# Substitutions in a minibinder against integration host factor subunit beta

The target is integration host factor subunit beta from Pseudomonadota.

Target sequence: MTKSELIQSLVASQPQLDQRDVELAVKGLLERMSNALQAGERIEVRGFGSFCLHHRPARLGRNPKTGMSVQVPDRRVPHFKPGKELRERVDQ

Starting minibinder: MSEEEKIEEAKESIKEKIEAMKEALEGGDINALIKLILEVAELVEEDEDVEDAFSEAGIILMFALMLAENDPENARKFIDIAEEIVEEQ

Nothing here is measured: the structures and the effects on binding are all computer predictions.

## M62→L and F78→M

The starting design is the first template, the best design so far against which a mutant is judged. Its M62, in helix 3, touches target F48 and F80, while F78, in helix 4, touches target L10, V22 and V26. The M62→L/F78→M variant is predicted to bind about as well, and the template stays. L62 exchanges target F48 for F51, and M78 keeps the old partners, suggesting that other hydrophobic side chains can serve here.

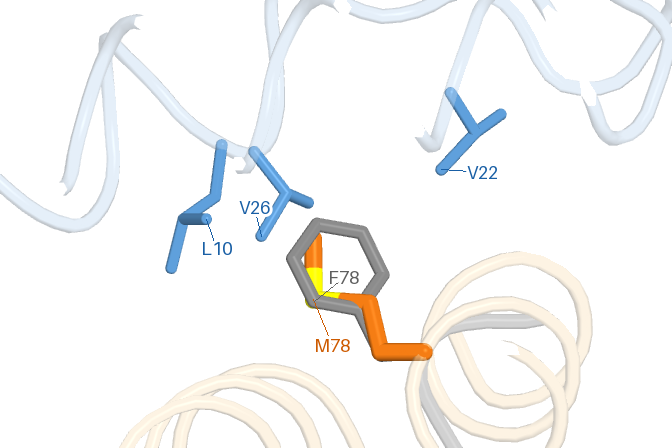
F78→M beside target L10, V22 and V26, with the old side chain gray, the new one orange and target residues blue. The close-ups each come from a single predicted structure, whose polar contacts are dashed; only those that persist from model to model count as bonds in the text.

## F63→L and L65→K

In helix 3, binder F63 lies among target L6, L10, L30 and M33, and binder L65 meets target F48 and L86. On this prediction, the pair would make binding weaker, so it is dropped. The mutant cannot be placed reliably. A smaller side chain at 63 or a charge among nonpolar groups at 65 could be responsible.

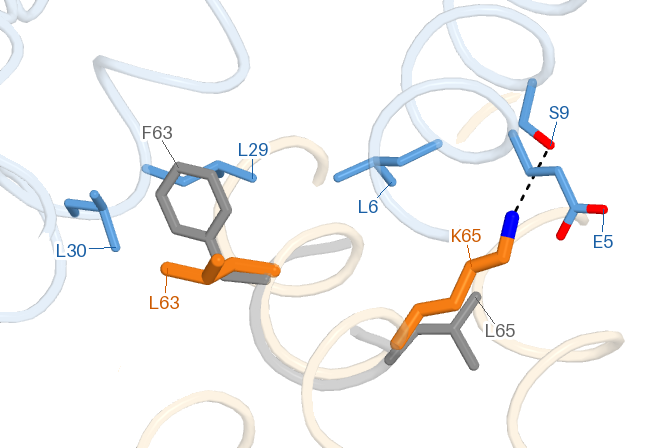
F63→L and L65→K near target E5, L6, S9, L29 and L30, with the old binder laid onto the new pose.

## E51→H and F78→L

Binder E51, in helix 3, hydrogen-bonds to target H54 and H79 and forms a salt bridge with target R56; binder F78 covers target L10, V22 and V26. According to the structural model, these substitutions decrease binding, and neither is kept. The new contacts are uncertain. Histidine lacks the negative charge that suits arginine, but the smaller leucine may also contribute.

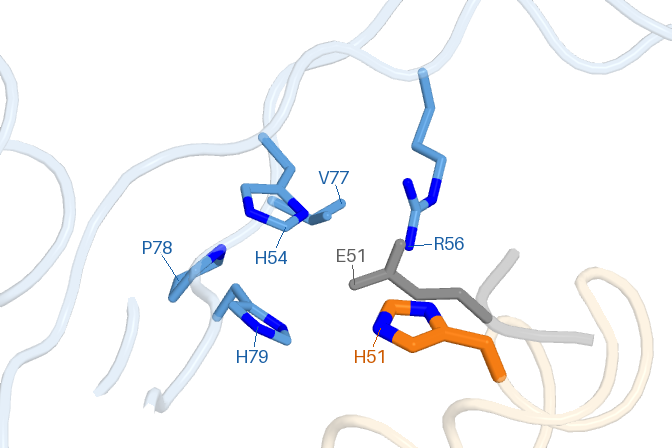
E51→H with target H54, R56, V77, P78 and H79.

## S55→I, I59→Q and I60→F

Along binder helix 3, S55 hydrogen-bonds to the backbone of target P78, I59 nestles among target L30, M33, F51 and P78, and I60 touches target V26 and L30. The triple variant is predicted to bind worse and is discarded. Its position on the target is unresolved. A lost hydroxyl, an amide in a hydrophobic pocket and a bulky ring are all plausible causes.

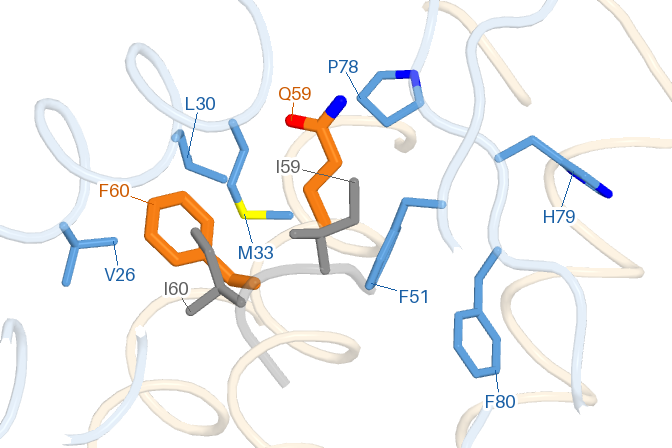
I59→Q and I60→F among target V26, L30, M33, F51 and P78.

## E56→D and I59→R

Binder E56 rests on target L30, one helical turn from binder I59 in its hydrophobic pocket. On this prediction, the two substitutions would weaken binding, leaving the template unchanged. No dependable arrangement emerges. Burying arginine's charge is probably costly, although the shorter aspartate cannot be excluded as a cause.

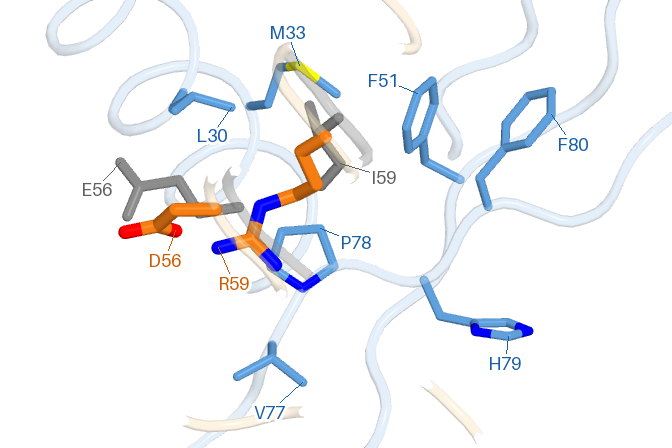
I59→R and E56→D near target L30, M33, F51 and P78.

## E42→D

Binder E42, in helix 2, has no lasting contact with the target. According to the structural model, E42→D increases binding, and this mutant becomes the template. D42 forms a salt bridge with target R87. Elsewhere, binder D52 pairs with target R56 and binder F63 reaches target F51. Since the charge is unchanged, the likely advantage is geometric: the shorter side chain holds its carboxylate where the arginine can meet it.

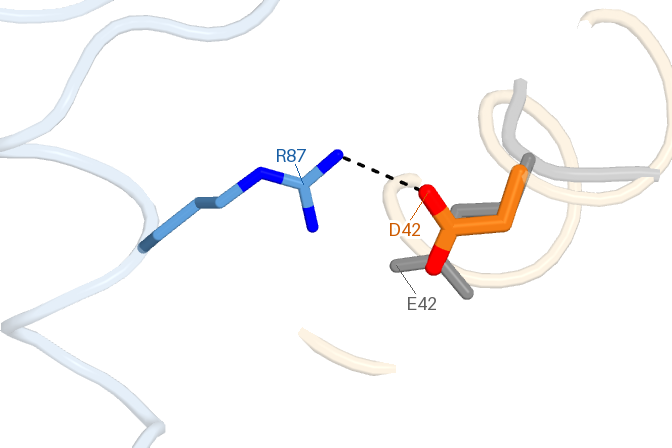
E42→D beside target R87.

## F63→W and I81→V

Binder F63 now contacts target L6, L10, L29, L30, M33 and F51, while I81, in helix 4, touches target V22 and E23. The F63→W/I81→V variant is predicted to bind better, and both substitutions are carried forward.

W63 retains those partners except F51, and V81 adds target V26. Binder N74 and K77 gain hydrogen bonds to target S13 and Q19, respectively. The larger ring may fill the hydrophobic patch more fully, or valine may let helix 4 settle closer.

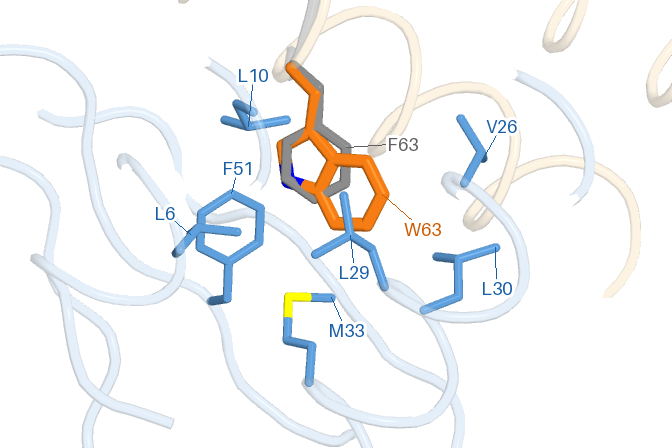
F63→W among target L6, L10, L29, L30, M33 and F51.

## I34→M, A41→G and D52→G

In binder helix 2, I34 touches target L86, R89 and V90, and A41 touches target P82. In helix 3, D52 forms salt bridges with target R56, R59 and R75. On this prediction, the substitutions would make binding weaker, so none is adopted.

M34 loses target R89, G41 has no stable partner, and G52 only grazes target R56. Nearby contacts also rearrange. The missing salt bridges and glycine's tendency to destabilize helices are likely contributors.

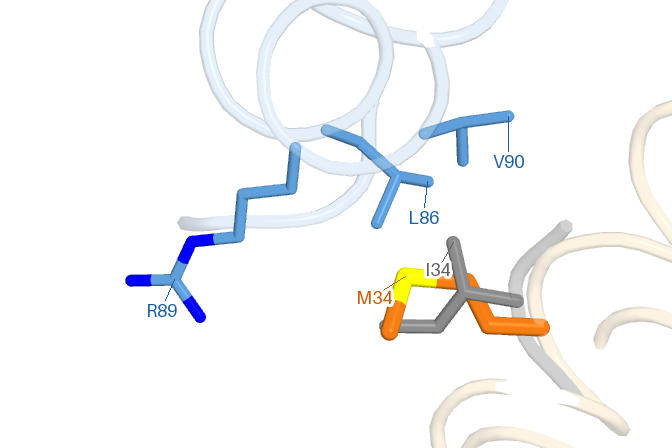
I34→M with target L86, R89 and V90.

## N74→M and E84→K

In binder helix 4, N74 hydrogen-bonds to the backbone of target S13, and E84 lies near the similarly charged target E23. According to the structural model, this pair increases binding, giving a new template. M74 rests against target V22, and K84 forms a salt bridge with target E23. Turning repulsion into attraction is a natural explanation, but the added hydrophobic contact may share the credit.

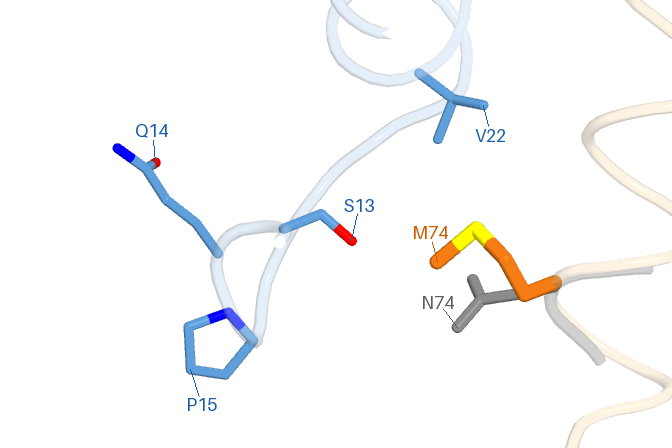
N74→M near target S13, Q14, P15 and V22.

## N31→F and L67→F

Binder N31, in helix 2, just brushes target R89 and V90; L67, in helix 3, contacts target L10. The double phenylalanine variant is predicted to bind far worse, and the template stands. With the mutant's placement in doubt, contacts cannot explain the loss. Either ring may be too bulky for its site.

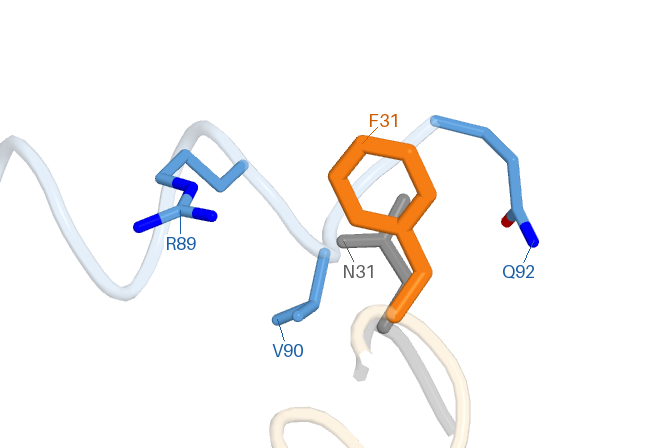
N31→F near target R89, V90 and Q92.

## I34→K, D52→P and W63→F

Binder I34 meets target L86, R89 and V90, D52 pairs with target R56, and W63 occupies the patch around target L30. On this prediction, the substitutions would make binding far weaker, and they are rejected. The bound structure is uncertain. Earlier templates accommodate F63, so suspicion falls mainly on proline disrupting helix 3 and on lysine's charge beside target R89.

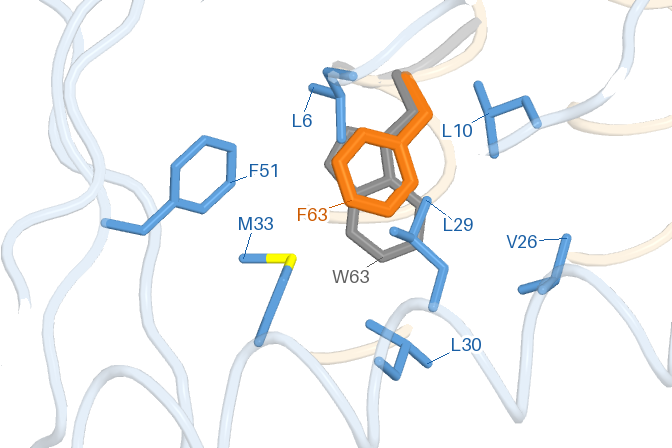
W63→F among target L6, L10, L29, L30 and M33.

## E3→D and I60→V

Binder E3, in helix 1, makes marginal contact with target R59, and binder I60 lies against target V26 and L30. According to the structural model, the pair leaves binding essentially unaffected, so the template is retained. D3 has no persistent partner, and binder M66 loses target L6. V60 keeps both neighbors, which suggests that isoleucine's extra carbon is dispensable.

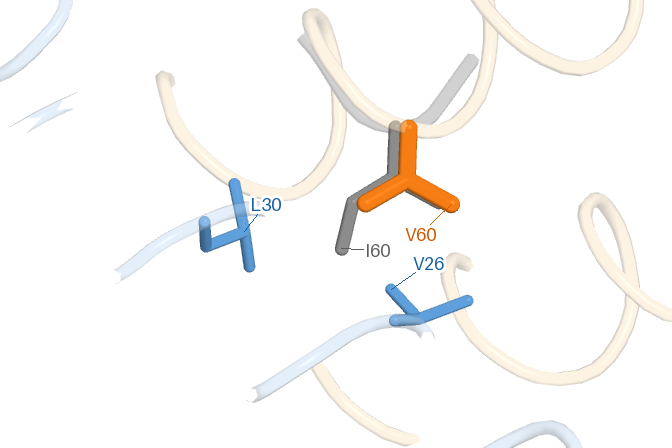
I60→V against target V26 and L30.

## I59→D, W63→F and M66→L

In binder helix 3, I59 and W63 both touch target L30 and M33, while M66 contacts target L6, V45, F48 and F51. This variant is predicted to bind far worse and is set aside. Its contacts cannot be assigned with confidence. Burial of aspartate is a likely penalty, consistent with the mutants carrying Q59 and R59, although none changes that position alone.

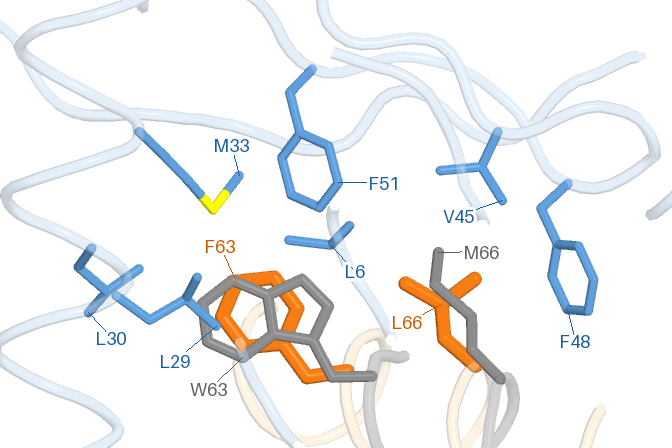
W63→F and M66→L with target L6, L30, M33, V45, F48 and F51.

## E45→D, I60→V and M62→V

Binder E45, in helix 2, hydrogen-bonds to target H79. In helix 3, I60 touches target V26 and L30, and M62 touches target F48, F80 and L86. On this prediction, the substitutions would make binding stronger, and all enter the template.

D45 leans against target H79, V60 keeps its partners, and V62 retains only target F80. Binder E56 gains target P78, but binder M66 loses target L6 and F51. These contacts do not readily explain the improvement.

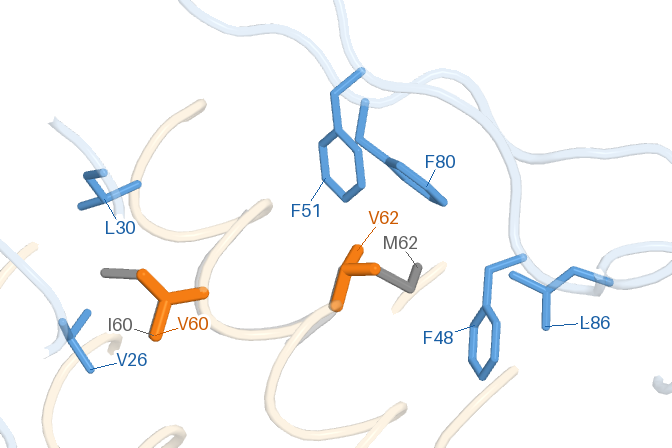
M62→V and I60→V with target V26, L30, F48, F80 and L86.

## I34→A

Binder I34 still lies against target L86, R89 and V90. According to the structural model, I34→A leaves binding about the same, and the template keeps isoleucine. A34 only skims target L86 and V90. However, binder N31 gains a hydrogen bond to target R89 and binder L38 reaches target V90, perhaps compensating.

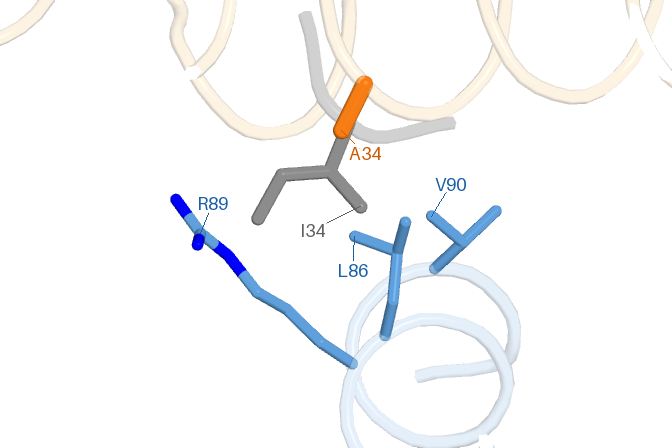
I34→A beside target L86, R89 and V90.

## K35→F and L38→W

In binder helix 2, K35 touches target V90, and L38 fits against target P82, L86 and R87. The K35→F/L38→W variant is predicted to bind far worse and is not kept. F35 still meets target V90, but W38 leaves target P82 and L86, touching R87 and V90. The salt bridge from binder D42 to target R87 disappears. The added bulk probably disturbs the seating of helix 2.

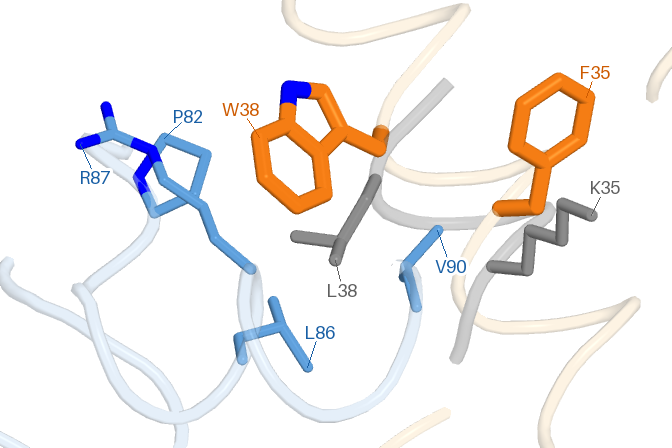
L38→W and K35→F near target P82, L86, R87 and V90.

## The resulting design and the target's preferences

The best design carries E42→D, E45→D, I60→V, M62→V, F63→W, N74→M, I81→V and E84→K. It is predicted to bind far better than the starting design, with a confidently modelled interface.

Final sequence: MSEEEKIEEAKESIKEKIEAMKEALEGGDINALIKLILEVADLVDEDEDVEDAFSEAGIVLVWALMLAENDPEMARKFIDVAEKIVEEQ

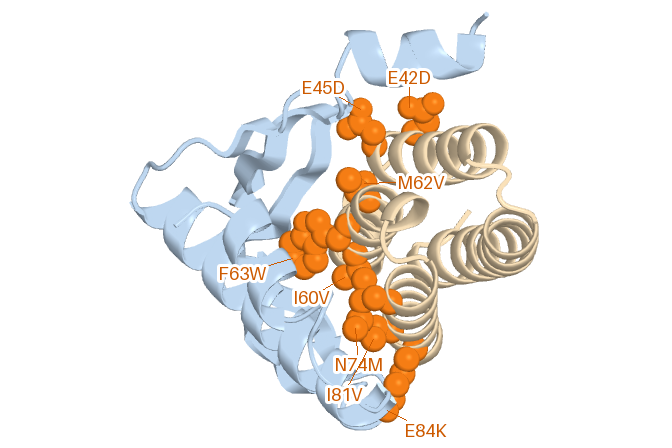
The final complex, with the target pale blue, the binder pale orange and side chains that differ from the start as orange spheres.

The predictions favor a hydrophobic center on binder helix 3: I59 and a large aromatic at 63 against target L30 and M33, with L65 and M66 against target F48. Valine suffices at 60 and 62. On the flanks, nonpolar residues at binder 74, 78 and 81 cover target V22, and binder L38 fits target P82 and L86. Position 34 tolerates alanine.

Around this center, the predictions favor complementary charges: aspartate at binder 42 for target R87, acidic residues at 51 and 52 for target R56, and lysine at 84 for target E23. Most of these preferences are inferred from combined substitutions. With that caution, the predictions argue against polar or charged residues at binder 59, glycine or proline within the contacting helices, and paired aromatic substitutions at 31 and 67 or at 35 and 38.